This post follows a minibinder of 94 residues designed against peptide deformylase from a member of the Parcubacteria group; the target chain shown may be one domain of the protein.

Target sequence: MNLLIVKKPNKILSKELEDVKEITAEIKRLILNMQKAMKEAGGIGLAANQVGQDMQFFIIDEILAKEYGVPSVYINPEVKPYSKNFEELEEGCLSIPETWLKIKRPKKVKVKTMDENGKKYKFIAKGMLARVLQHEYDHLQGVLITDK
Starting binder sequence: DDYDDDDDEDDFDDDDDYETVKPKKDYEYSPEAKEKYAAILRAYIAAFKKNGSLTPEQRESFLYNLRVFRFQYGPLEEAKELLAEAEEVKRLLQ

In silico complex, binder last:
Amino acid sequence: MNLLIVKKPNKILSKELEDVKEITAEIKRLILNMQKAMKEAGGIGLAANQVGQDMQFFIIDEILAKEYGVPSVYINPEVKPYSKNFEELEEGCLSIPETWLKIKRPKKVKVKTMDENGKKYKFIAKGMLARVLQHEYDHLQGVLITDK
Amino acid sequence: DDYDDDDDEDDFDDDDDYETVKPKKDYEYSPEAKEKYAAILRAYIAAFKKNGSLTPEQRESFLYNLRVFRFQYGPLEEAKELLAEAEEVKRLLQ
Repeated sequence: MNLLIVKKPNKILSKELEDVKEITAEIKRLILNMQKAMKEAGGIGLAANQVGQDMQFFIIDEILAKEYGVPSVYINPEVKPYSKNFEELEEGCLSIPETWLKIKRPKKVKVKTMDENGKKYKFIAKGMLARVLQHEYDHLQGVLITDK
Repeated sequence: DDYDDDDDEDDFDDDDDYETVKPKKDYEYSPEAKEKYAAILRAYIAAFKKNGSLTPEQRESFLYNLRVFRFQYGPLEEAKELLAEAEEVKRLLQ
């Protein structure tokens, strides 16, 4: 089953999403379909609201995650600035096709999260990883790159 | 400020049930990184032109590197030609 990626304008993209209270088999199935939809659309990250789900989780590309030694699934995450140094880079979004915007973000973030098996992780992210995680975390807060 | 060693020695609470991990790689947006990803894409494009196909493993790696390259360098003018070639190979693999 191919999930459809929600496009701007749609109210779910601007909603602060609900915490995940239980990791169900349904959520695990959704995560698998989200990986497929993300890859087919050419992205490396995807938040639950981008597939119409009002839930506090996002994913990143499994190969990317493995290369960095971090989880690919981020449930009820916290992503907080960890650097006073900022970087302005162009970002795109699967929910806003053919659009690139210059987005200023901290170079480093402090991350706490749960994965799809309930295991909890904490780490500092830099570079590309920090950029991806901040972008996806913004989706969970109802924030699009066009709001920045 | 390429690196700040103090960032790797944060004050995470060791008593919580969170496992501290240390990301293995931290590529920056640099000309060197761009050329590394570009070289990988060119190698796969060349392999496809030579063989008319890619193995399933090669295809997965090609498509992954294309997603990363587009994410980092998609808006750059100098990336347009390589991206167009890579997207055509992607279309032909499907």

Every structure and every verdict on binding below is computed, resting on a score of a modeled interface, and none has been measured.

## Step 1: Asp8 and Phe12

The first step puts alanine in place of Asp8 and methionine in place of Phe12. Asp8, in the binder's first helix, forms a salt bridge with target Lys126. Phe12, in the loop just after that helix, lies against target Lys110, Lys122, Phe123 and Ile124.

The pair is predicted to be neutral, so the working design stays as it was. Ala8 has no lasting contact with the target, while Met12 keeps all four of Phe12's neighbors. Methionine is also large and nonpolar, which probably lets it fill in for phenylalanine here. The binder's Asp16 also loses its salt bridges, yet the prediction hardly moves.

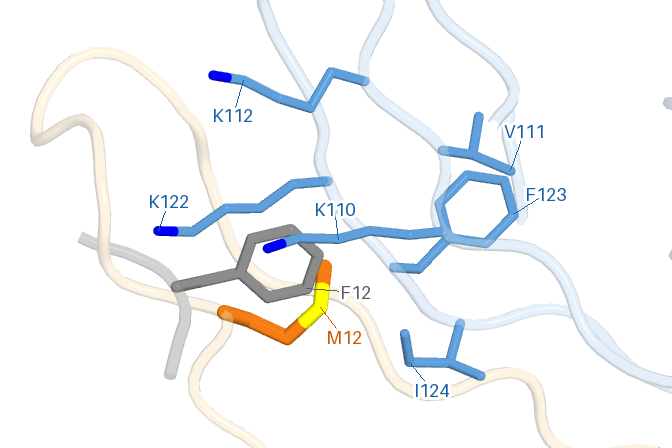
Phenylalanine to methionine at binder position 12, near target Lys110, Lys122, Phe123 and Ile124, with the old side chain in gray, the new one in orange and the target's residues in blue. Throughout, dashed lines are the polar contacts of just the one model drawn; some don't hold up in repeat predictions, and the text doesn't count them.

## Step 2: Tyr18 and Glu28

Here phenylalanine goes in place of Tyr18 and glutamine in place of Glu28. Tyr18 is a loop residue lying along a target strand, against Lys112, Lys120, Tyr121 and Lys122. Glu28, also in a loop, only grazes target Gly127.

Predicted affinity is essentially unchanged, and the working design is kept. Phe18 touches the same four target residues, and Gln28 loses a contact that was slight to begin with. The two rings differ only by a hydroxyl, so the aromatic ring probably supplies most of what this position offers.

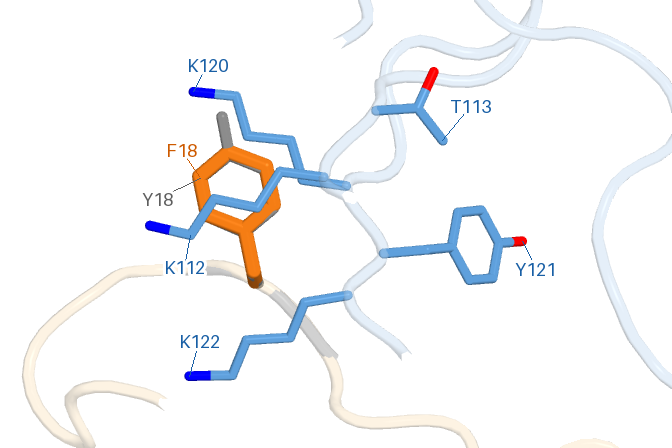
Tyrosine to phenylalanine at binder position 18, beside target Lys112, Lys120, Tyr121 and Lys122.

## Step 3: Asp11 and Phe12

This step places glutamine at Asp11 and isoleucine at Phe12. Asp11, near the end of the first helix, pairs its negative charge with target Lys110. Phe12 has the same four neighbors as before.

The double mutation is predicted to be neutral, and it is not carried forward. Gln11 gives up the salt bridge and comes only lightly near target Tyr82. Ile12 stays against Lys122, Phe123 and Ile124 but leaves Lys110. Isoleucine is nonpolar too, which likely explains why it still suits Phe123 and Ile124.

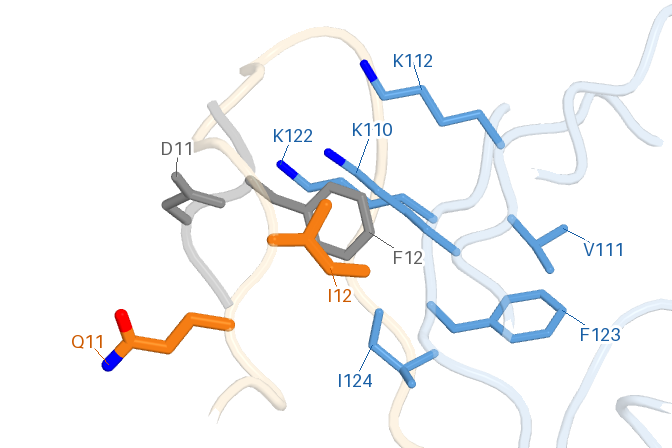
Phenylalanine to isoleucine at binder position 12 and aspartate to glutamine at position 11, near target Lys110, Lys122, Phe123 and Ile124.

## Step 4: Tyr18, Tyr29 and Tyr64

Three tyrosines change together: tryptophan in place of Tyr18, phenylalanine in place of Tyr29 and leucine in place of Tyr64. Tyr18 lies along the lysine-rich strand. Tyr29, in a loop, sits against target Leu89 and Met128. Tyr64, in the third helix, touches target Asp61, Ile63, Leu64 and Glu67, and hydrogen-bonds to Glu67.

The trio is predicted to impair binding, so the working design stands. Trp18 keeps its neighbors and adds Thr113, and Phe29 adds Gly127. Leu64 holds only Ile63 and Leu64, perhaps because a nonpolar side chain cannot replace the hydrogen bond to Glu67. The binder's Asp17 also loses its salt bridge with Lys120. Which mutation does the harm can't be told from this step.

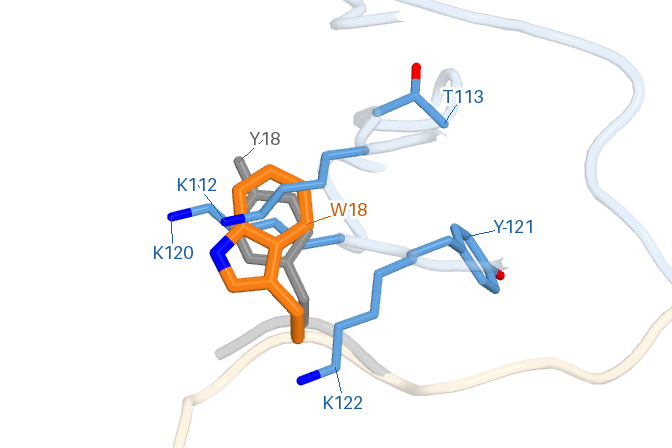
Tyrosine to tryptophan at binder position 18, with target Lys112, Thr113, Lys120, Tyr121 and Lys122.

## Step 5: Pro23, Tyr27 and Glu60

Alanine replaces Pro23, glutamine replaces Tyr27 and alanine replaces Glu60. Pro23, in a loop, nestles against target Val70, Phe123 and Leu129. Tyr27 has only light contact with Tyr68, Gly127 and Met128, and Glu60, in the third helix, rests on Ile63.

Together they are predicted to destabilize the complex, and none is kept. Ala23 makes only faint contacts, while Gln27 and Ala60 make no lasting ones. Alanine is smaller than proline and probably covers less of this nonpolar patch, though the three mutations are not separated.

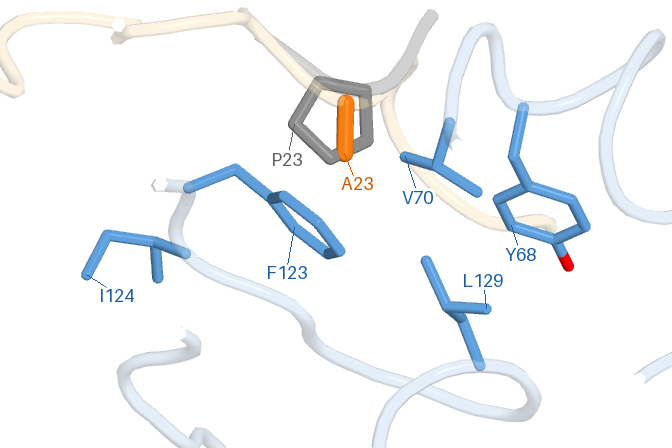
Proline to alanine at binder position 23, near target Tyr68, Val70, Phe123, Ile124 and Leu129.

## Step 6: Asp7 and Phe12

Isoleucine takes the place of Asp7, and methionine again takes the place of Phe12. Asp7, in the first helix, just reaches target Tyr82. Phe12 is still in its pocket of lysines, Phe123 and Ile124.

The model calls this change neutral, and the working design does not move. Ile7 makes the same light contact as Asp7. Met12, unlike in step 1, ends up away from the target altogether, and Asp16 again loses its salt bridges. The contacts don't explain why so much can be lost at no predicted cost.

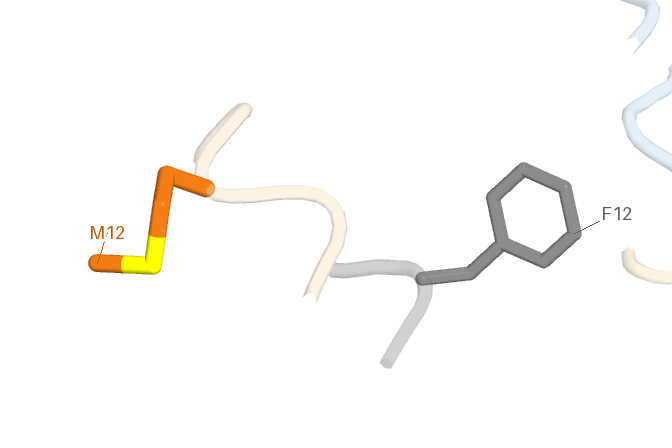
Phenylalanine to methionine at binder position 12, with the old binder laid onto the new pose and no target residue close enough to be drawn.

## Step 7: Asp6 and Arg70

Asparagine goes in place of Asp6 and serine in place of Arg70. Asp6, in the first helix, has no steady contact with the target. Arg70, in the third helix, uses its side chain to hydrogen-bond to the backbone of target Gly42.

Predicted binding holds level, so the mutations are left behind. Asn6 touches nothing, as before, and Ser70 only brushes target Trp100. Serine is much shorter than arginine, which probably explains the lost hydrogen bond; that bond does not seem essential on its own.

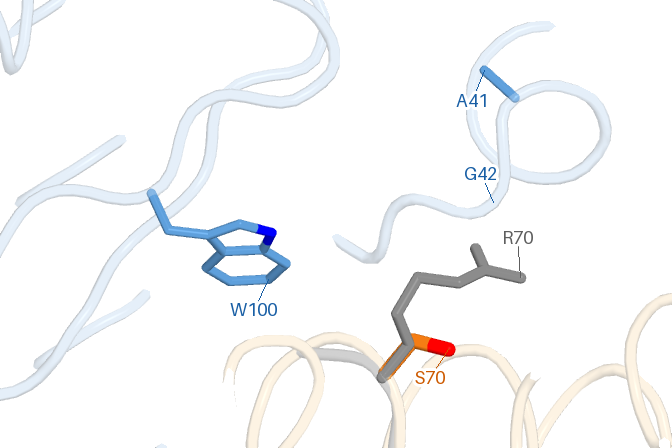
Arginine to serine at binder position 70, near target Gly42 and Trp100.

## Step 8: Asp7, Asp11 and Lys25

This step brings glutamate in place of Asp7, asparagine in place of Asp11 and arginine in place of Lys25. Asp7 grazes Tyr82, Asp11 holds its salt bridge with Lys110, and Lys25, a loop residue, lies against target Tyr68.

No real change in affinity is predicted, and the working design remains. Glu7 loses its light contact, and Asn11 trades Lys110 for Tyr82. Arg25 leaves Tyr68 and settles against Lys126. Two positive charges side by side should be unfavorable, but any such cost does not show in the overall result.

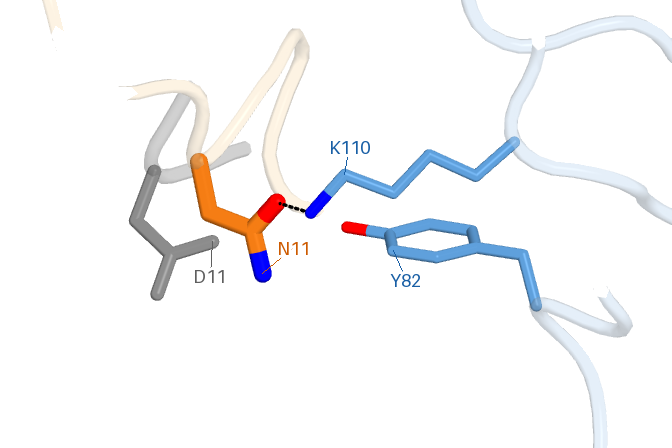
Aspartate to asparagine at binder position 11, with target Tyr82 and Lys110.

## Step 9: Asp10 and Lys24

Leucine replaces Asp10, and tryptophan replaces Lys24. Asp10, in the first helix, sits against target Tyr82 and Ile124. Lys24, in a loop, shares a backbone-to-backbone hydrogen bond with Tyr68 and also touches Tyr68 and Gly69.

The combination is predicted to be deleterious and is dropped. Leu10 has no steady contact, and Trp24 keeps the backbone bond and Tyr68 but not Gly69. The binder's Tyr27 gains contacts with Glu67, Tyr68 and Met128, so the contact picture is mixed and does not settle the cause.

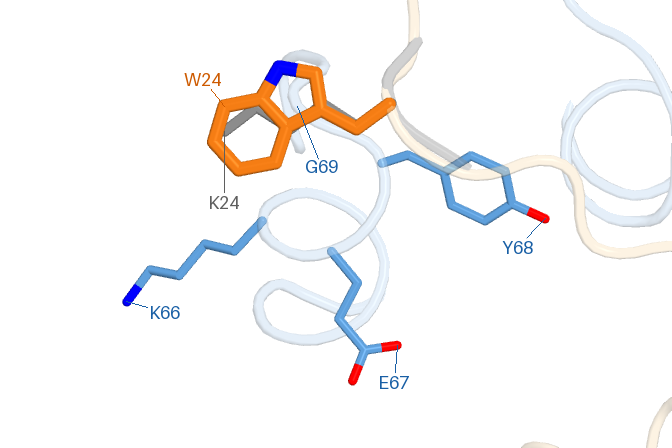
Lysine to tryptophan at binder position 24, around target Glu67, Tyr68 and Gly69.

## Step 10: Asp17 and Tyr64

Serine is put in place of Asp17 and isoleucine in place of Tyr64. Asp17, in the loop beside the lysine-rich strand, forms a salt bridge with target Lys120. Tyr64 touches Asp61, Ile63, Leu64 and Glu67, with its hydrogen bond to Glu67.

The model predicts a loss of affinity, and both residues stay as they were. Ser17 barely meets Lys120, and Ile64 keeps only Asp61 and Ile63. Serine has no charge to offer a lysine, and isoleucine cannot make a side-chain hydrogen bond, so either swap could contribute.

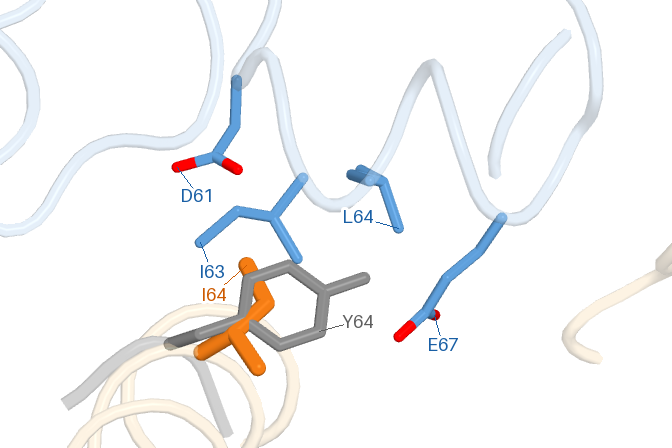
Tyrosine to isoleucine at binder position 64, near target Asp61, Ile63, Leu64 and Glu67.

## Step 11: Lys25 and Pro75

Valine goes in place of Lys25, and glycine in place of Pro75. Lys25 lies against target Tyr68. Pro75, in the loop after the third helix, touches target Glu90 and Trp100.

This pair is predicted to improve binding, and both mutations enter the working design. Val25 rests on Glu67 and Tyr68, while Gly75 keeps only faint contact with Glu90 and Trp100. The binder's Tyr27 now sits against Met128. A nonpolar valine may suit the face of Tyr68 better than a charged lysine, but the two mutations are not tested apart.

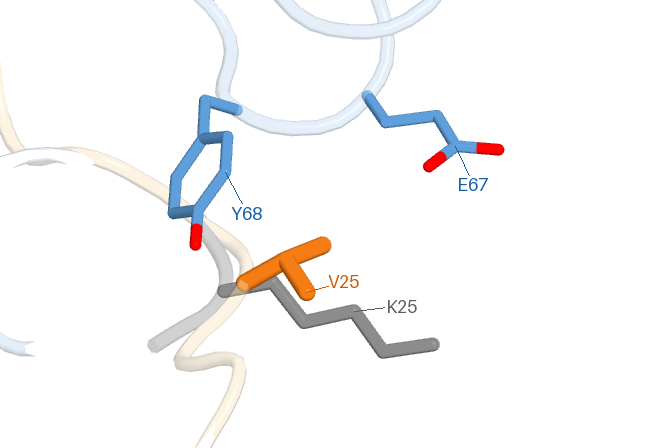
Lysine to valine at binder position 25, against target Glu67 and Tyr68.

## Step 12: Glu9, Thr20 and Gln72

Building on that design, this step puts tyrosine in place of Glu9, valine in place of Thr20 and methionine in place of Gln72. Glu9, in the first helix, has no steady contact. Thr20, in a loop, lies against target Lys122, and Gln72, in the third helix, against Met128.

Another gain is predicted, and all three mutations are carried forward. Tyr9 now packs against Phe123 and Ile124, and its side chain hydrogen-bonds to the backbone of Ile124. Val20 and Met72 keep the neighbors of the residues they replace. An aromatic side chain plausibly suits this nonpolar spot better than a charged one, though credit can't be divided among the three.

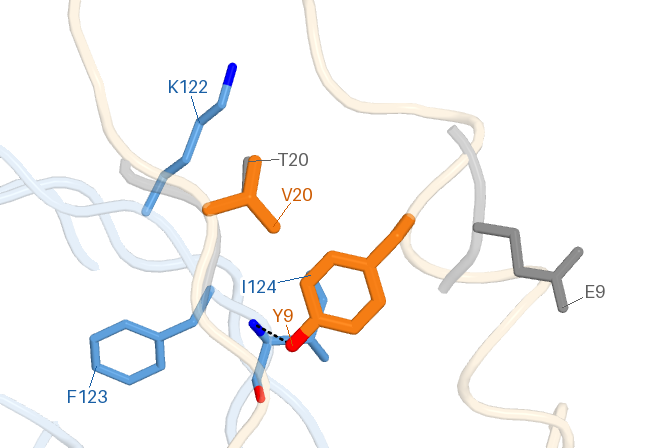
Glutamate to tyrosine at binder position 9 and threonine to valine at position 20, near target Lys122, Phe123 and Ile124.

## Step 13: Tyr18 and Tyr29

Tryptophan is tried again in place of Tyr18, now with aspartate in place of Tyr29. In the current design Tyr18 touches Lys112, Thr113, Lys120, Tyr121 and Lys122. Tyr29 lies against Leu89 and Met128.

The result is a predicted loss, and the working design is unchanged. Trp18 keeps every neighbor, but Asp29 barely reaches Leu89 and leaves Met128. A small charged residue is likely a poor match for those two nonpolar side chains, although the tryptophan may share the blame.

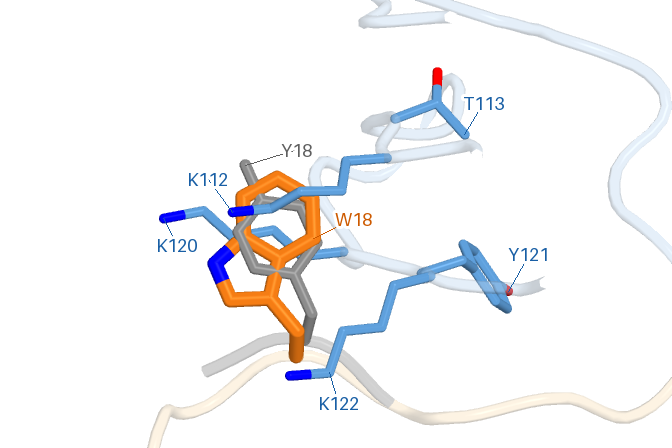
Tyrosine to tryptophan at binder position 18, with target Lys112, Thr113, Lys120, Tyr121 and Lys122.

## Step 14: Phe12, Tyr29 and Lys90

Methionine stands in for Phe12, phenylalanine for Tyr29 and phenylalanine for Lys90. Phe12 and Tyr29 have their usual neighbors. Lys90, in the fourth helix, makes passing contact with target Lys39, Glu40 and Gly42.

This set is predicted to weaken the complex, and it is not adopted. Met12 keeps Lys110, Lys122 and Phe123, and its backbone gains a hydrogen bond to Lys122. Phe29 again adds Gly127 to its neighbors, and Phe90 barely meets Glu40. Losing a positive charge near Glu40 may matter, but the contacts alone don't account for the loss.

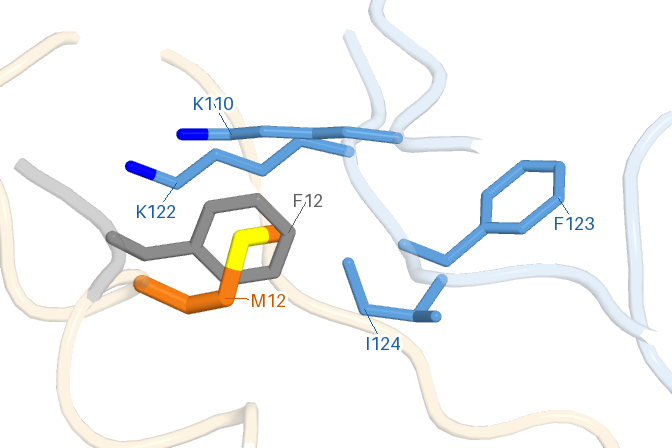
Phenylalanine to methionine at binder position 12, near target Lys110, Lys122, Phe123 and Ile124.

## Step 15: Lys24 and Tyr29

Glutamate replaces Lys24, and glutamine replaces Tyr29. Lys24 holds its backbone pairing with Tyr68 and touches Tyr68 and Gly69, while Tyr29 sits on Leu89 and Met128.

Binding is predicted to suffer, so the mutations go no further. Glu24 keeps the backbone pairing, but its side chain no longer rests on the target. Gln29 stays by Leu89 and loses Met128. Glutamine is polar and not aromatic, which probably makes it a weaker partner for Met128; the share of each mutation is unknown.

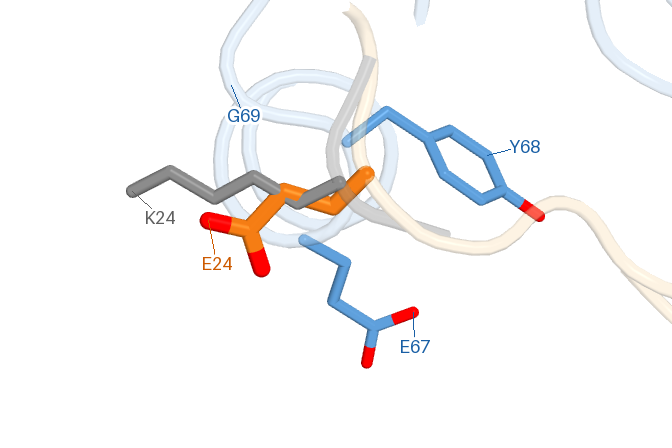
Lysine to glutamate at binder position 24, beside target Glu67, Tyr68 and Gly69.

## Step 16: Phe12, Asp26 and Tyr64

Methionine replaces Phe12, asparagine replaces Asp26 and leucine replaces Tyr64. Asp26, in a loop, touches target Lys126 and forms a salt bridge with it. Phe12 and Tyr64 have the contacts already described.

The three together are predicted to be neutral, and the working design is retained. Met12 holds most of its neighbors, and Asn26 stays beside Lys126 without the salt bridge, as expected for an uncharged residue. Leu64 keeps only Ile63, so the lost hydrogen bond to Glu67 appears tolerable in this setting.

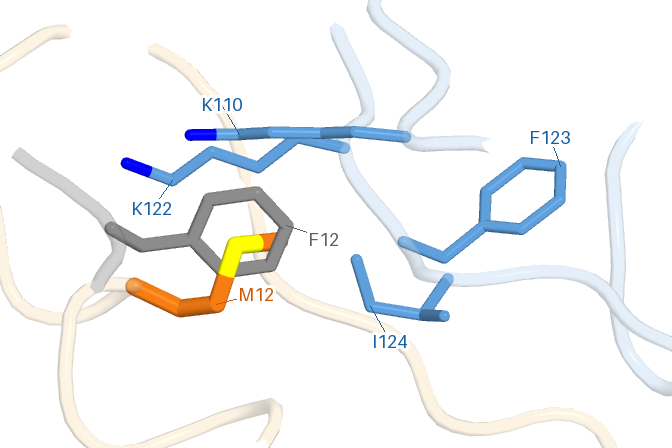
Phenylalanine to methionine at binder position 12, near target Lys110, Lys122, Phe123 and Ile124.

## Step 17: Asp1, Tyr9 and Val25

Threonine goes in place of Asp1, tryptophan in place of Tyr9 and glycine in place of Val25. Asp1, at the start of the chain, hydrogen-bonds to target Ser83. Tyr9 has Phe123 and Ile124, and Val25 has Tyr68.

Predicted affinity barely shifts, so nothing is carried forward. Thr1 only brushes Asn85, Trp9 loses steady contact, and Gly25 touches Glu67 and Tyr68 faintly. Glycine has no side chain to cover Tyr68. With this many contacts gone, the level result is not explained by the interface picture.

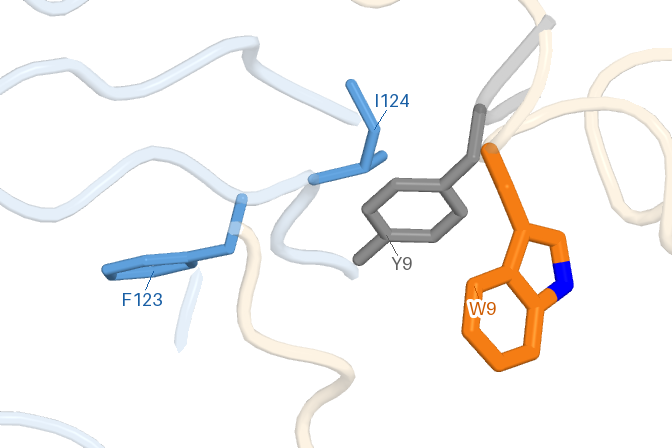
Tyrosine to tryptophan at binder position 9, near target Phe123 and Ile124.

## Step 18: Asp5, Tyr64 and Val68

Asparagine takes the place of Asp5, glutamine that of Tyr64 and proline that of Val68. Asp5, in the first helix, forms a salt bridge with target Lys126. Tyr64 keeps its cluster around Glu67, and Val68, in the third helix, lies against Met128.

A large loss of affinity is predicted, and the working design is left intact. Asn5 has no steady contact, Gln64 keeps only Ile63, and Pro68 shifts to Ile44, while the binder's Phe71 loses Met128. Proline commonly disrupts helices, so it is a likely contributor, but the other two mutations change at the same time.

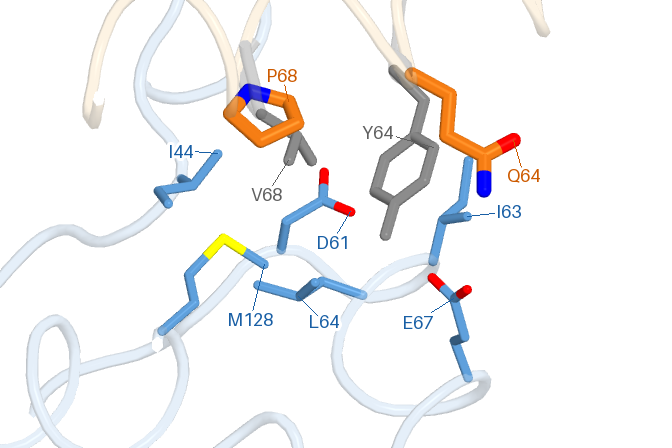
Tyrosine to glutamine at binder position 64 and valine to proline at position 68, near target Ile44, Asp61, Ile63, Leu64, Glu67 and Met128.

## What this target wants from a binder

The best design is the one reached at step 12, carrying Tyr9, Val20, Val25, Met72 and Gly75. It is predicted to bind far better than the start, with a confidently modeled interface.

Final binder sequence: DDYDDDDDYDDFDDDDDYEVVKPKVDYEYSPEAKEKYAAILRAYIAAFKKNGSLTPEQRESFLYNLRVFRFMYGGLEEAKELLAEAEEVKRLLQ

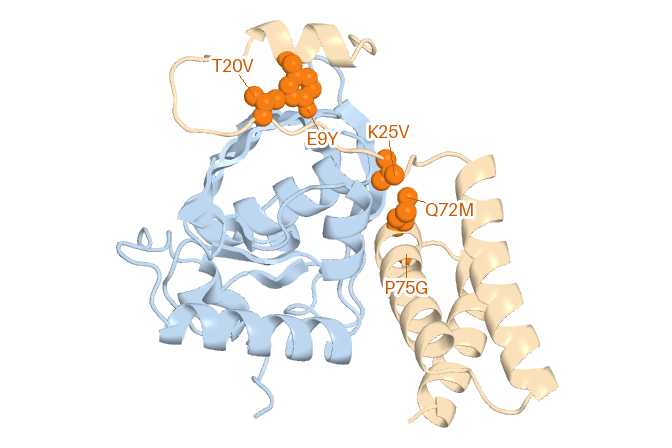
The whole final complex, with the target in pale blue, the binder in pale orange and the side chains that differ from the start as orange spheres.

The predictions favor a binder that matches two features of the target. One is a set of strands rich in lysine, met by acidic residues such as Asp5, Asp8, Asp16, Asp17 and Glu19. Single salt bridges seem expendable: changes at Asp8, Asp11 and Asp26 are neutral in the company they were tried in. Asp17 is less certain, since its swap to serine came with a loss shared with Tyr64.

The other feature is nonpolar surface. Around target Phe123 and Ile124, position 12 wants a sizable nonpolar side chain, and phenylalanine, methionine and isoleucine all appear in neutral steps. Tyr9 arrives with a gain, but tryptophan there is neutral despite losing the contacts, so its own value is unsettled. Pro23 is best kept, with the caution that alanine was tried only alongside other changes.

Near target Leu89 and Met128, Tyr29 deserves the most care. Phenylalanine, aspartate and glutamine each appear only in steps predicted to impair binding, though never alone. At position 18, an aromatic residue fits; phenylalanine is neutral, while tryptophan was tried only alongside changes at Tyr29. Position 64 accepts leucine in one setting, yet tyrosine, with its hydrogen bond to Glu67, looks the safer choice.

By target Tyr68, valine at position 25 accompanies a gain, although arginine and glycine there are neutral in their steps. Lys24 is worth keeping, since tryptophan and glutamate both appear in losing combinations. Finally, the predictions advise against proline within the third helix, with the reservation that it was tested once, and in company.